Biochemist: The target is a carbohydrate binding domain-containing protein from Actinomycetes.

Target sequence: MVNGGFEAGSTSGWSCQAGDRVVTSPVHSGSYALAGTPDNSTTAQCTQTVTVSPNTTYTLSAWVNGSYVYLGANAASGDVNTWTPGTNGTYQQLSLRLTTGATQTSLTLYIHGWYAQPTYYADDITLN

Starting minibinder: SLPYSLADVQAMQRAVEREVQRAIARVKNARGANLRRAKRNLRRVPAKSREQLKEIHKMQKALQ

Structure prediction before any mutation:
């Protein structure tokens, strides 16, 4: 995957809804992080589609700061995600393991908040 | 053992999101007085969904 730490200074490599932008504070590491501001009809989602190996288990991780923040992707079993109802104003790590399907060579991963919640932040998104 | 699985929790989460998406679709498709009603409903739905998700989160943590 590309630009998981947002150090490009933009959302380059990501497909984001209108409420997403890159900010310089708060960050988990480096100089930049993602900021997403949901509204009543959006979650301020960003996605990236990456090349993966079939029948392979990956760990998807992100550092997040906010309320009702989701990290997920499509796996052999369908959509899988992990989320937090809140991080108490600090960055906390979300992590999940997923296994790709027998013929799966691409994975669409996402980071988003929840409808009408305040701005969430995400940084250091990795797939290993 | 608990009377539900992780798959049950995930299905409940998806149902909450589907309810929100239906409320959004009603606004998108509504006209006139129906539009005003749909917008009023949509303004309340995010808070309702969050309360439902908090309860589902407690269920999920109990499995861990």
């Amino acid at each position: 995957m590309v630009n998981g730490g947002f150090e490009a200074g933009s959302t380059s490599g990501w497909s984001c809804q209108a409420g997403d932008r890159v900010v310089t504070s708060p960050v988990h590491s480096g100089s930049y992080a993602l900021a997403g501001t949901p509204d009543n009809s959006t979650t301020a989602q960003c996605t990236q589609t990456v090349t993966v190996s079939p029948n392979t288990t990956y760990t998807l991780s992100a550092w997040v700061n906010g309320s009702y923040v989701y990290l997920g992707a499509n796996a052999a079993s369908g959509d899988v995600n992990t989320w937090t109802p809140g991080t108490n104003g600090t960055y906390q790590q979300l992590s999940l393991r997923l296994t790709t399907g027998a013929t799966q060579t691409s994975l669409t991963l996402y980071i988003h908040g929840w409808y009408a919640q305040p701005t969430y932040y995400a940084d250091d998104i990795t797939l290993n | 053992s608990l009377p539900y699985s992780l798959a049950d929790v995930q299905a409940m989460q998806r149902a909450v999101e589907r309810e929100v998406q239906r409320a959004i679709a009603r606004v998108k498709n509504a006209r006139g007085a129906n539009l005003r009603r749909a917008k009023r409903n949509l303004r309340r739905v995010p808070a309702k969904s969050r309360e439902q998700l908090k309860e589902i989160h407690k269920m999920q943590k109990a499995l861990q």

Structural biologist: Nothing here is measured in a laboratory; the structures and the effects are all computed predictions.

Biochemist: By your best estimate, do the binder substitutions I24V and L53Q together strengthen, weaken or preserve binding?

Structural biologist: They weaken it, by this estimate. In the starting binder, I24 on helix 1 rests against target S41 and Y115, while L53 on helix 2 sits among target Y68, W83 and W114. The mutant cannot be placed reliably on the target. A polar amide may suit those rings poorly, but valine also shortens side chain 24, so neither takes the blame alone.

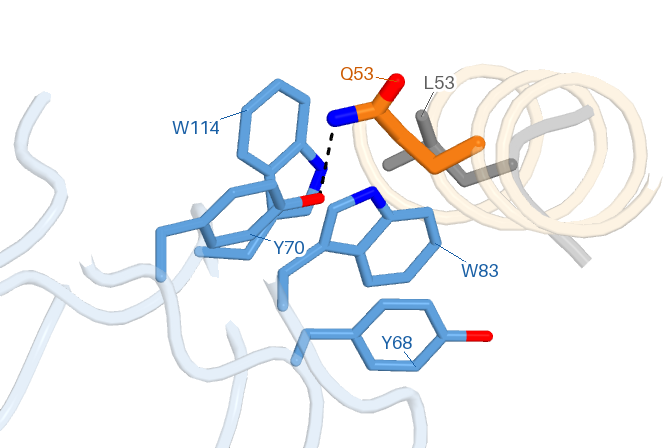
Binder L53Q near target Y68, Y70, W83 and W114, with the old side chain gray, the new one orange and target residues blue. In every panel, a dashed line is a polar contact in that particular model; the text goes by what most predictions agree on, which may be fewer bonds.

Biochemist: Say whether Q10Y hurts or helps binding.

Structural biologist: It helps greatly, in the prediction. Q10 on helix 1 has no settled partner, whereas tyrosine lies against target V80 and N81 and hydrogen-bonds to the N81 backbone, plausibly adding an anchor. Elsewhere, binder Q13 gains a hydrogen bond to target N81, binder H57 gains one to the target's W83 backbone, and binder E17 meets target Y115. This mutant becomes the incumbent, the design we build on and compare against.

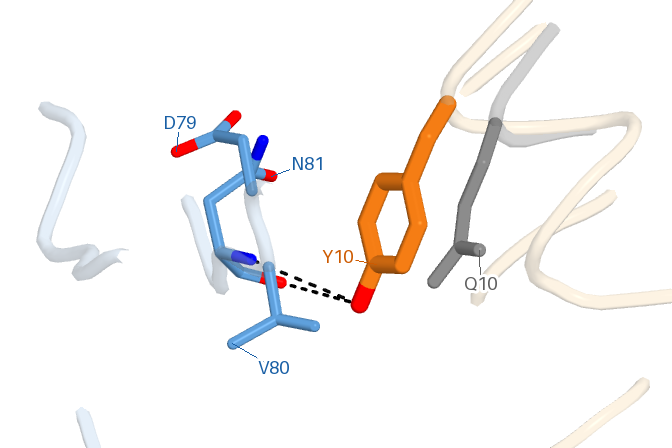
Binder Q10Y beside target D79, V80 and N81.

Biochemist: How does Q21S look for binding?

Structural biologist: Poor; predicted binding deteriorates sharply. Q21 on helix 1 hydrogen-bonds to target Y115, and serine, probably too short to span the gap, keeps no consistent contact.

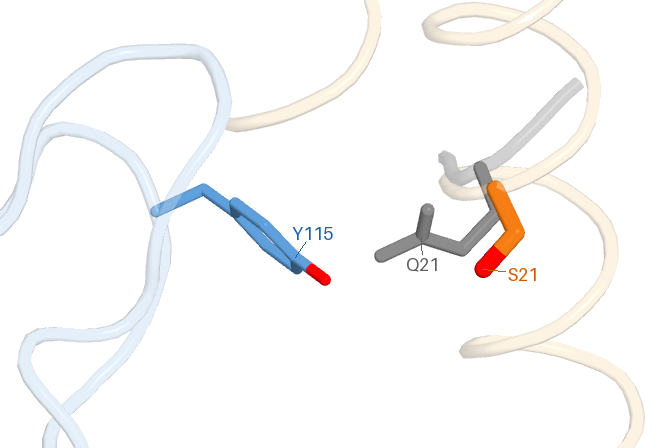
Binder Q21S beside target Y115.

Biochemist: Does V20K favour binding or disfavour it?

Structural biologist: It strongly disfavours it, as modelled. V20 on helix 1 leans on target Y115, and with lysine no dependable bound arrangement emerges. I infer that a long, charged side chain fits badly where a small hydrophobic one meets the ring.

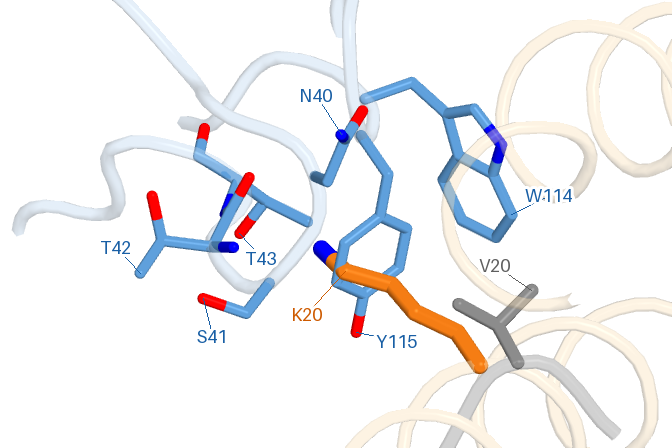
Binder V20K, laid onto the earlier design's pose, near target N40, S41, T42, T43, W114 and Y115.

Biochemist: Briefly, what is the expected effect of R50V?

Structural biologist: It is expected to diminish binding. R50 on helix 2 lies along target Y68, W114 and Q117, and its backbone hydrogen-bonds to Y68. Valine still touches Y68 and Q117 but loses W114 and the bond, although binder V16 picks up a W114 contact. Branching close to the backbone may disturb the helix's approach.

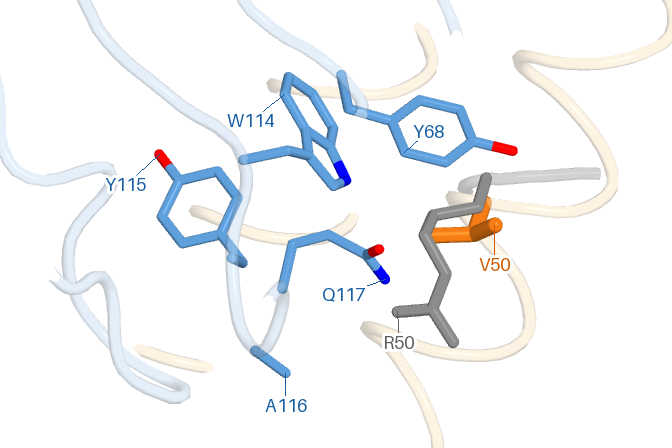
Binder R50V among target Y68, W114, Y115, A116 and Q117.

Biochemist: Would you estimate that Y10F strengthens, weakens or preserves binding?

Structural biologist: It weakens it greatly, by this estimate. Phenylalanine keeps the ring against target V80 and N81 but has no hydroxyl to bond with the N81 backbone. Binder L42 also loses contact with target N40. Much of the tyrosine's value therefore seems to lie in its hydroxyl.

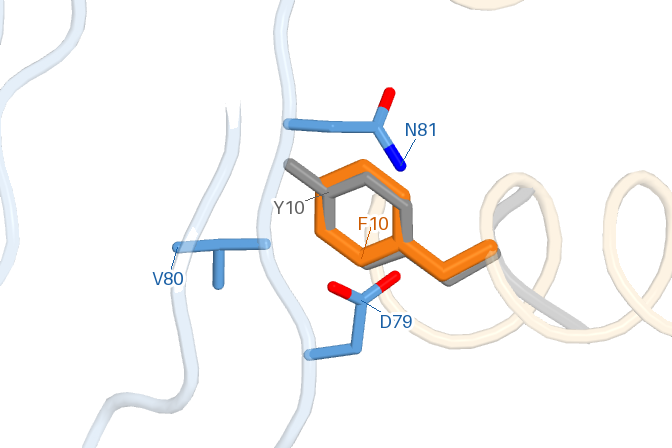
Binder Y10F beside target D79, V80 and N81.

Biochemist: Does L53I hurt or help?

Structural biologist: It hurts predicted binding badly. Leucine nestles among target Y68, W83 and W114, while the isoleucine mutant has no trustworthy placement. The two are similarly hydrophobic, which suggests that shape matters here: isoleucine branches one carbon nearer the backbone.

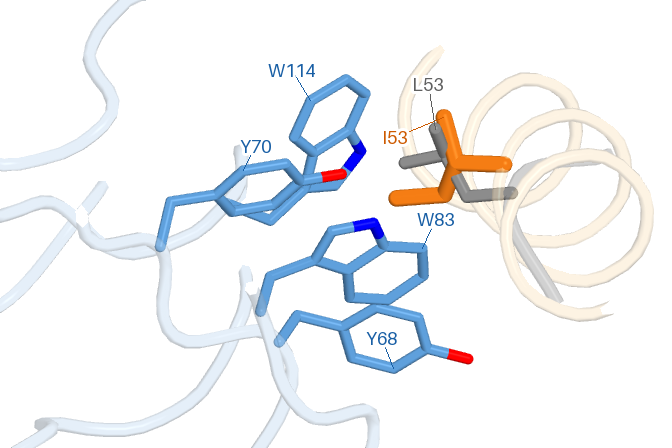
Binder L53I among target Y68, Y70, W83 and W114.

Biochemist: How does H57Q look?

Structural biologist: Poor, with a large fall in computed binding. Like the histidine on helix 2, glutamine touches target W83 and P85, but it misses the hydrogen bond to the W83 backbone. Binder R50 also loses its bond to target Y68, and binder Q60 its bonds to target N81 and W83. A rigid ring may hold the hydrogen-bonding group in place better than a flexible amide can.

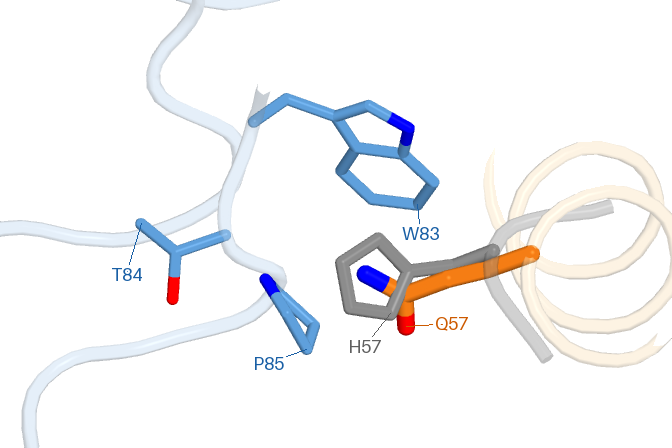
Binder H57Q beside target W83, T84 and P85.

Biochemist: Do E17L and K54Q together favour binding or disfavour it?

Structural biologist: They are predicted to disfavour it strongly. E17 on helix 1 contacts target W114 and Y115 and hydrogen-bonds to the latter; leucine retains only the Y115 packing. On helix 2, glutamine keeps K54's contact with target Y68 and adds a hydrogen bond, but binder R50 loses its own Y68 bond and its W114 contact. Either substitution could be responsible.

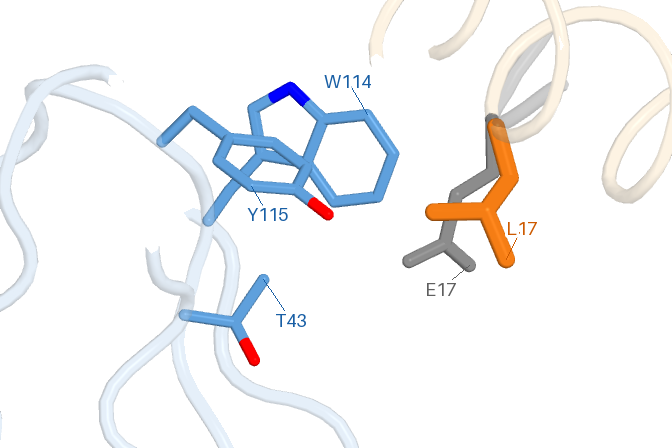
Binder E17L near target T43, W114 and Y115.

Biochemist: What effect should I expect from Q60M?

Structural biologist: It is expected to enhance binding. Q60, near the end of helix 2, hydrogen-bonds to target W83 and the N81 backbone, whereas methionine only grazes those residues. Binder Q13 gains a bond to W83, which may compensate, but the contacts do not really explain the gain. Q60M joins Q10Y in the incumbent.

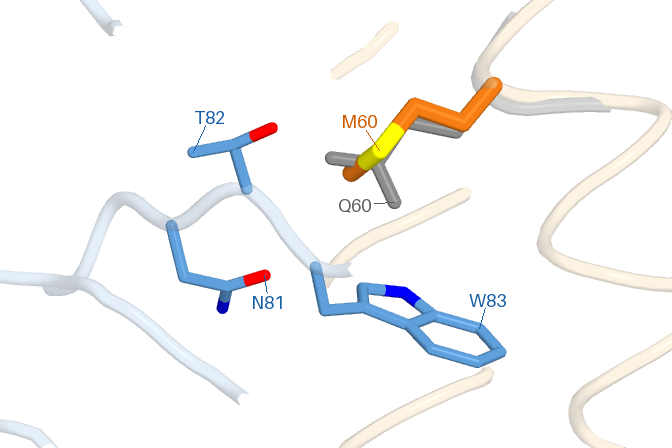
Binder Q60M beside target N81, T82 and W83.

Biochemist: What is your estimate for P46I with K54L: stronger, weaker or preserved binding?

Structural biologist: Much stronger, by this estimate. Both sit on helix 2. P46 touches target Y115 and A116; isoleucine keeps Y115 and exchanges A116 for target N40. Leucine at 54 keeps target Y68 and also reaches P85, while binder R50 loses target W114. Better hydrophobic coverage, or a more regular helix without proline, could contribute, though I cannot divide the credit. Both enter the incumbent.

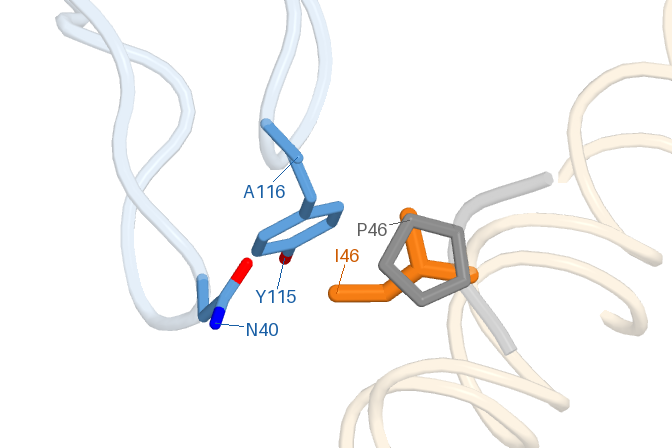
Binder P46I near target N40, Y115 and A116.

Biochemist: Say whether M60F hurts or helps.

Structural biologist: Neither, in the prediction. Phenylalanine trades methionine's glancing contacts with target N81 and W83 for packing against target T82. That brings no evident advantage, so M60 stays.

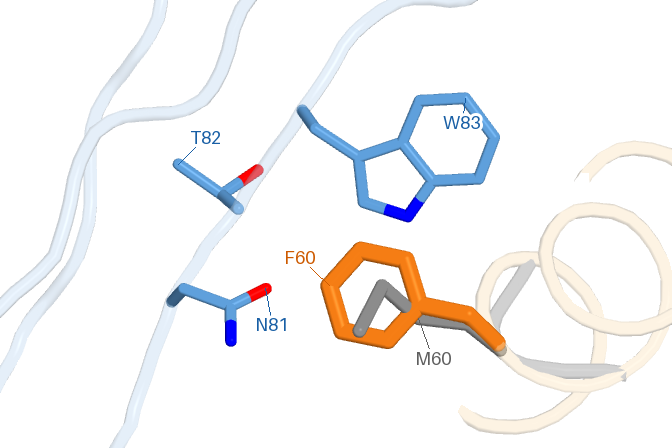
Binder M60F beside target N81, T82 and W83.

Biochemist: How do E17F and R50P look together?

Structural biologist: Unremarkable, with predicted binding about unchanged. Phenylalanine loses E17's hydrogen bond to target Y115 but still contacts both Y115 and W114, as the earlier leucine does not. Proline preserves R50's packing and backbone bond to target Y68, a bond valine loses. Those retained contacts may explain the tolerance, or the two effects may cancel. Neither is carried forward.

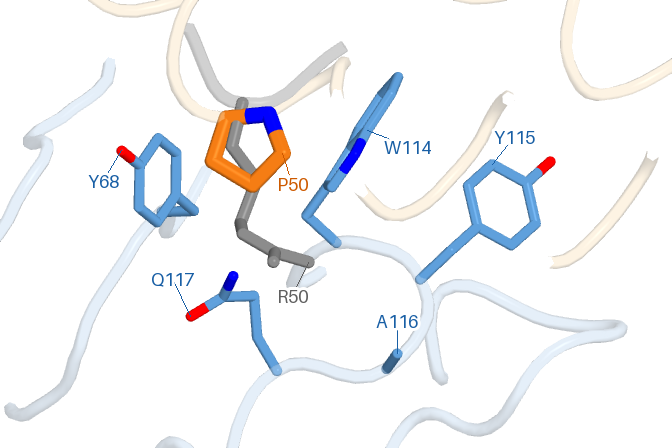
Binder R50P among target Y68, W114, Y115, A116 and Q117.

Biochemist: Does Y10E with H57E favour binding or disfavour it?

Structural biologist: It disfavours it, as modelled. Glutamate at 10 gives up tyrosine's hold on target V80 and N81. At 57 it stays against target W83 and P85 but lacks the W83 backbone bond. Two bonds to the target's backbone vanish together, and this mutant cannot separate their costs.

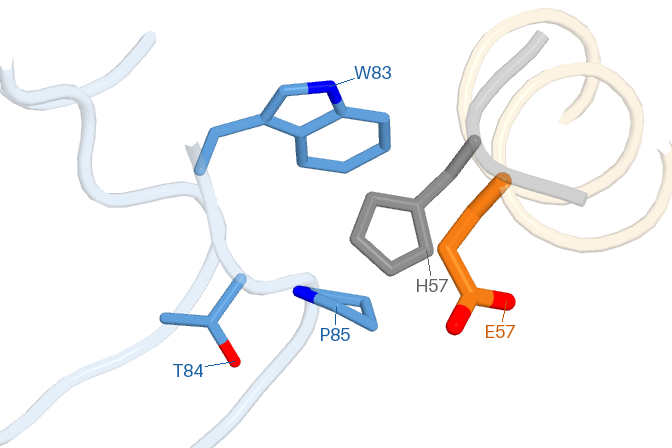
Binder H57E beside target W83, T84 and P85.

Biochemist: In short, what is the expected effect of R43A?

Structural biologist: It is expected to have essentially no effect. R43 on helix 2 only brushes target N40, so little seems to be lost when alanine makes no lasting contact. The incumbent stands.

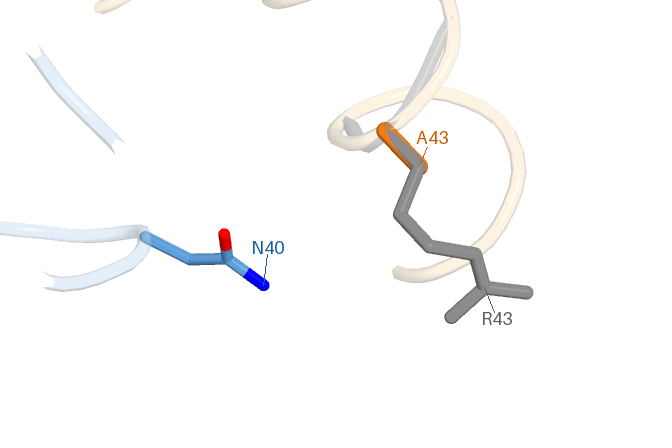
Binder R43A near target N40.

Biochemist: Do you estimate that Q21L with N41D strengthens, weakens or preserves binding?

Structural biologist: It preserves it, by this estimate. Leucine replaces Q21's hydrogen bond to target Y115 with a faint contact, and binder position 41 on helix 2 has no regular target partner either way. So the bond appears dispensable here. Leucine's bulk may supply something serine lacks, though the surrounding design differs and N41D could contribute. Neither is kept.

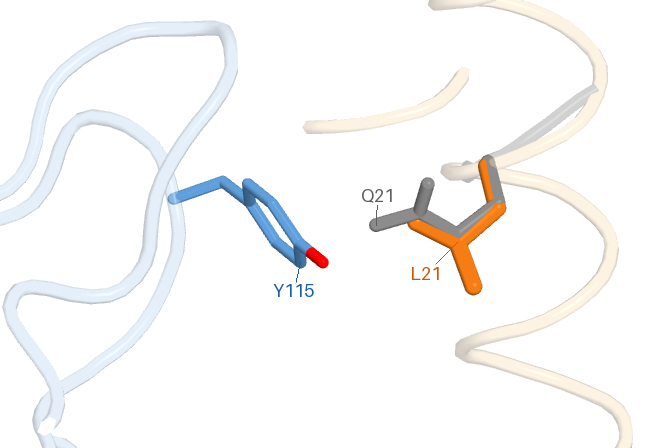
Binder Q21L beside target Y115.

Biochemist: Do Q13T and Q21R together hurt or help?

Structural biologist: They hurt computed binding. Q13 on helix 1 hydrogen-bonds to target N81 and W83, while the shorter threonine merely skims target Y70. Arginine at 21 loses the bond to target Y115 and hardly meets it. Binder Y10 also loses its N81 backbone bond, although binder M60 settles against W83. I suspect the disrupted network around N81, but Q13T is not isolated here.

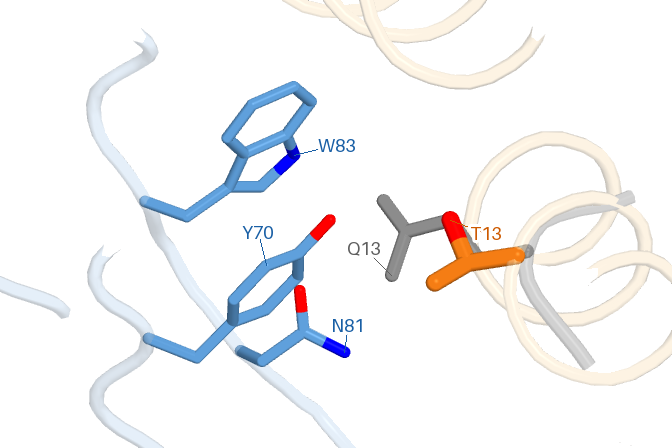
Binder Q13T near target Y70, N81 and W83.

Biochemist: How does L53M with H57W look?

Structural biologist: Unremarkable; modelled binding stays about level. Methionine keeps leucine's contacts with target W83 and W114 and swaps Y68 for Y70. Tryptophan, which like histidine has a ring NH, retains the target W83 backbone bond and the packing with W83 and P85. Binder E17 and L54 lose packing against target Y115 and Y68, respectively. The incumbent remains.

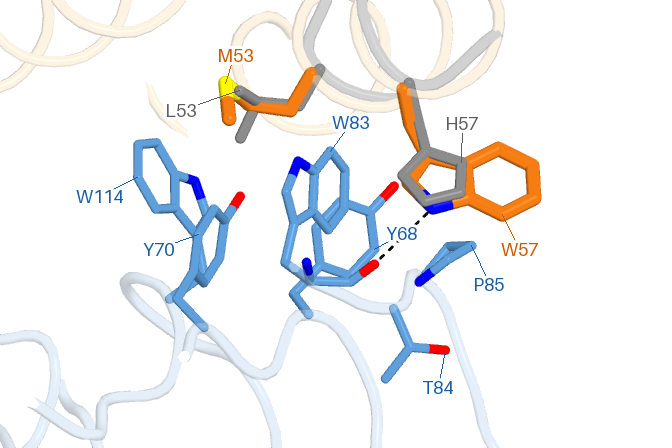
Binder L53M and H57W among target Y68, Y70, W83, T84, P85 and W114.

Biochemist: Does H57E alone favour binding or disfavour it?

Structural biologist: It disfavours it, by prediction. Glutamate still touches target W83 and P85, but the backbone bond goes, presumably because a carboxylate cannot donate a hydrogen bond to a carbonyl. This substitution thus carries a cost even with binder Y10 intact.

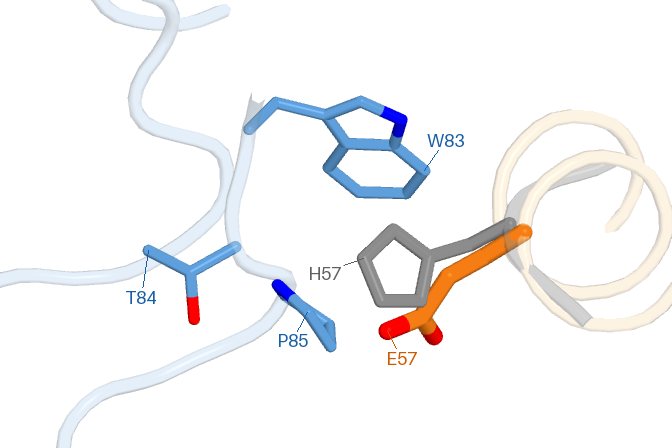
Binder H57E near target W83, T84 and P85.

Biochemist: Which design ranks best overall?

Structural biologist: The incumbent carrying Q10Y, P46I, K54L and Q60M, which is predicted to bind far better than the start, with a confidently modelled interface.

Its sequence: SLPYSLADVYAMQRAVEREVQRAIARVKNARGANLRRAKRNLRRVIAKSREQLLEIHKMMKALQ

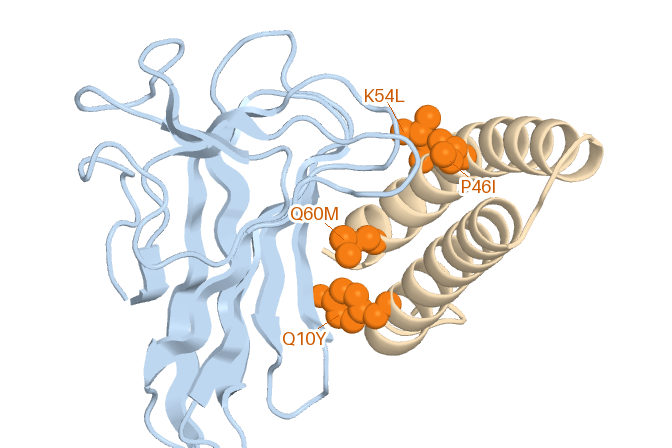
The whole final complex, with the target pale blue, the binder pale orange and side chains that differ from the start as orange spheres.

Biochemist: What does this target want from a binder?

Structural biologist: The predictions favour hydrophobic coverage of its aromatic residues, Y68, W83, W114 and Y115, together with hydrogen bonds to the strand bearing N81 and W83.

On binder helix 1, that means tyrosine at 10 for its hydroxyl and probably glutamine at 13, both bonding to that strand. Binder V20, Q21 and I24 gather around target Y115, and position 17 seems best with a side chain that reaches both target W114 and Y115.

On helix 2, they favour isoleucine at 46 and leucine at 54 as a pair, leucine at 53 among the rings, and a ring-borne hydrogen-bond donor at 57. Methionine at 53 and tryptophan at 57 are tolerated together. Binder S49 bonds to target W114, though no mutant tests it, and the backbone at 50 bonds to target Y68. Methionine and phenylalanine serve about equally at 60, while 43 appears to matter little.

The predictions argue against removing the hydroxyl at 10 and against lysine at 20, serine at 21, valine at 50, isoleucine at 53, and glutamine or glutamate at 57. Even a conservative substitution can be costly when it alters a close-fitting shape or removes a bond to the target's backbone.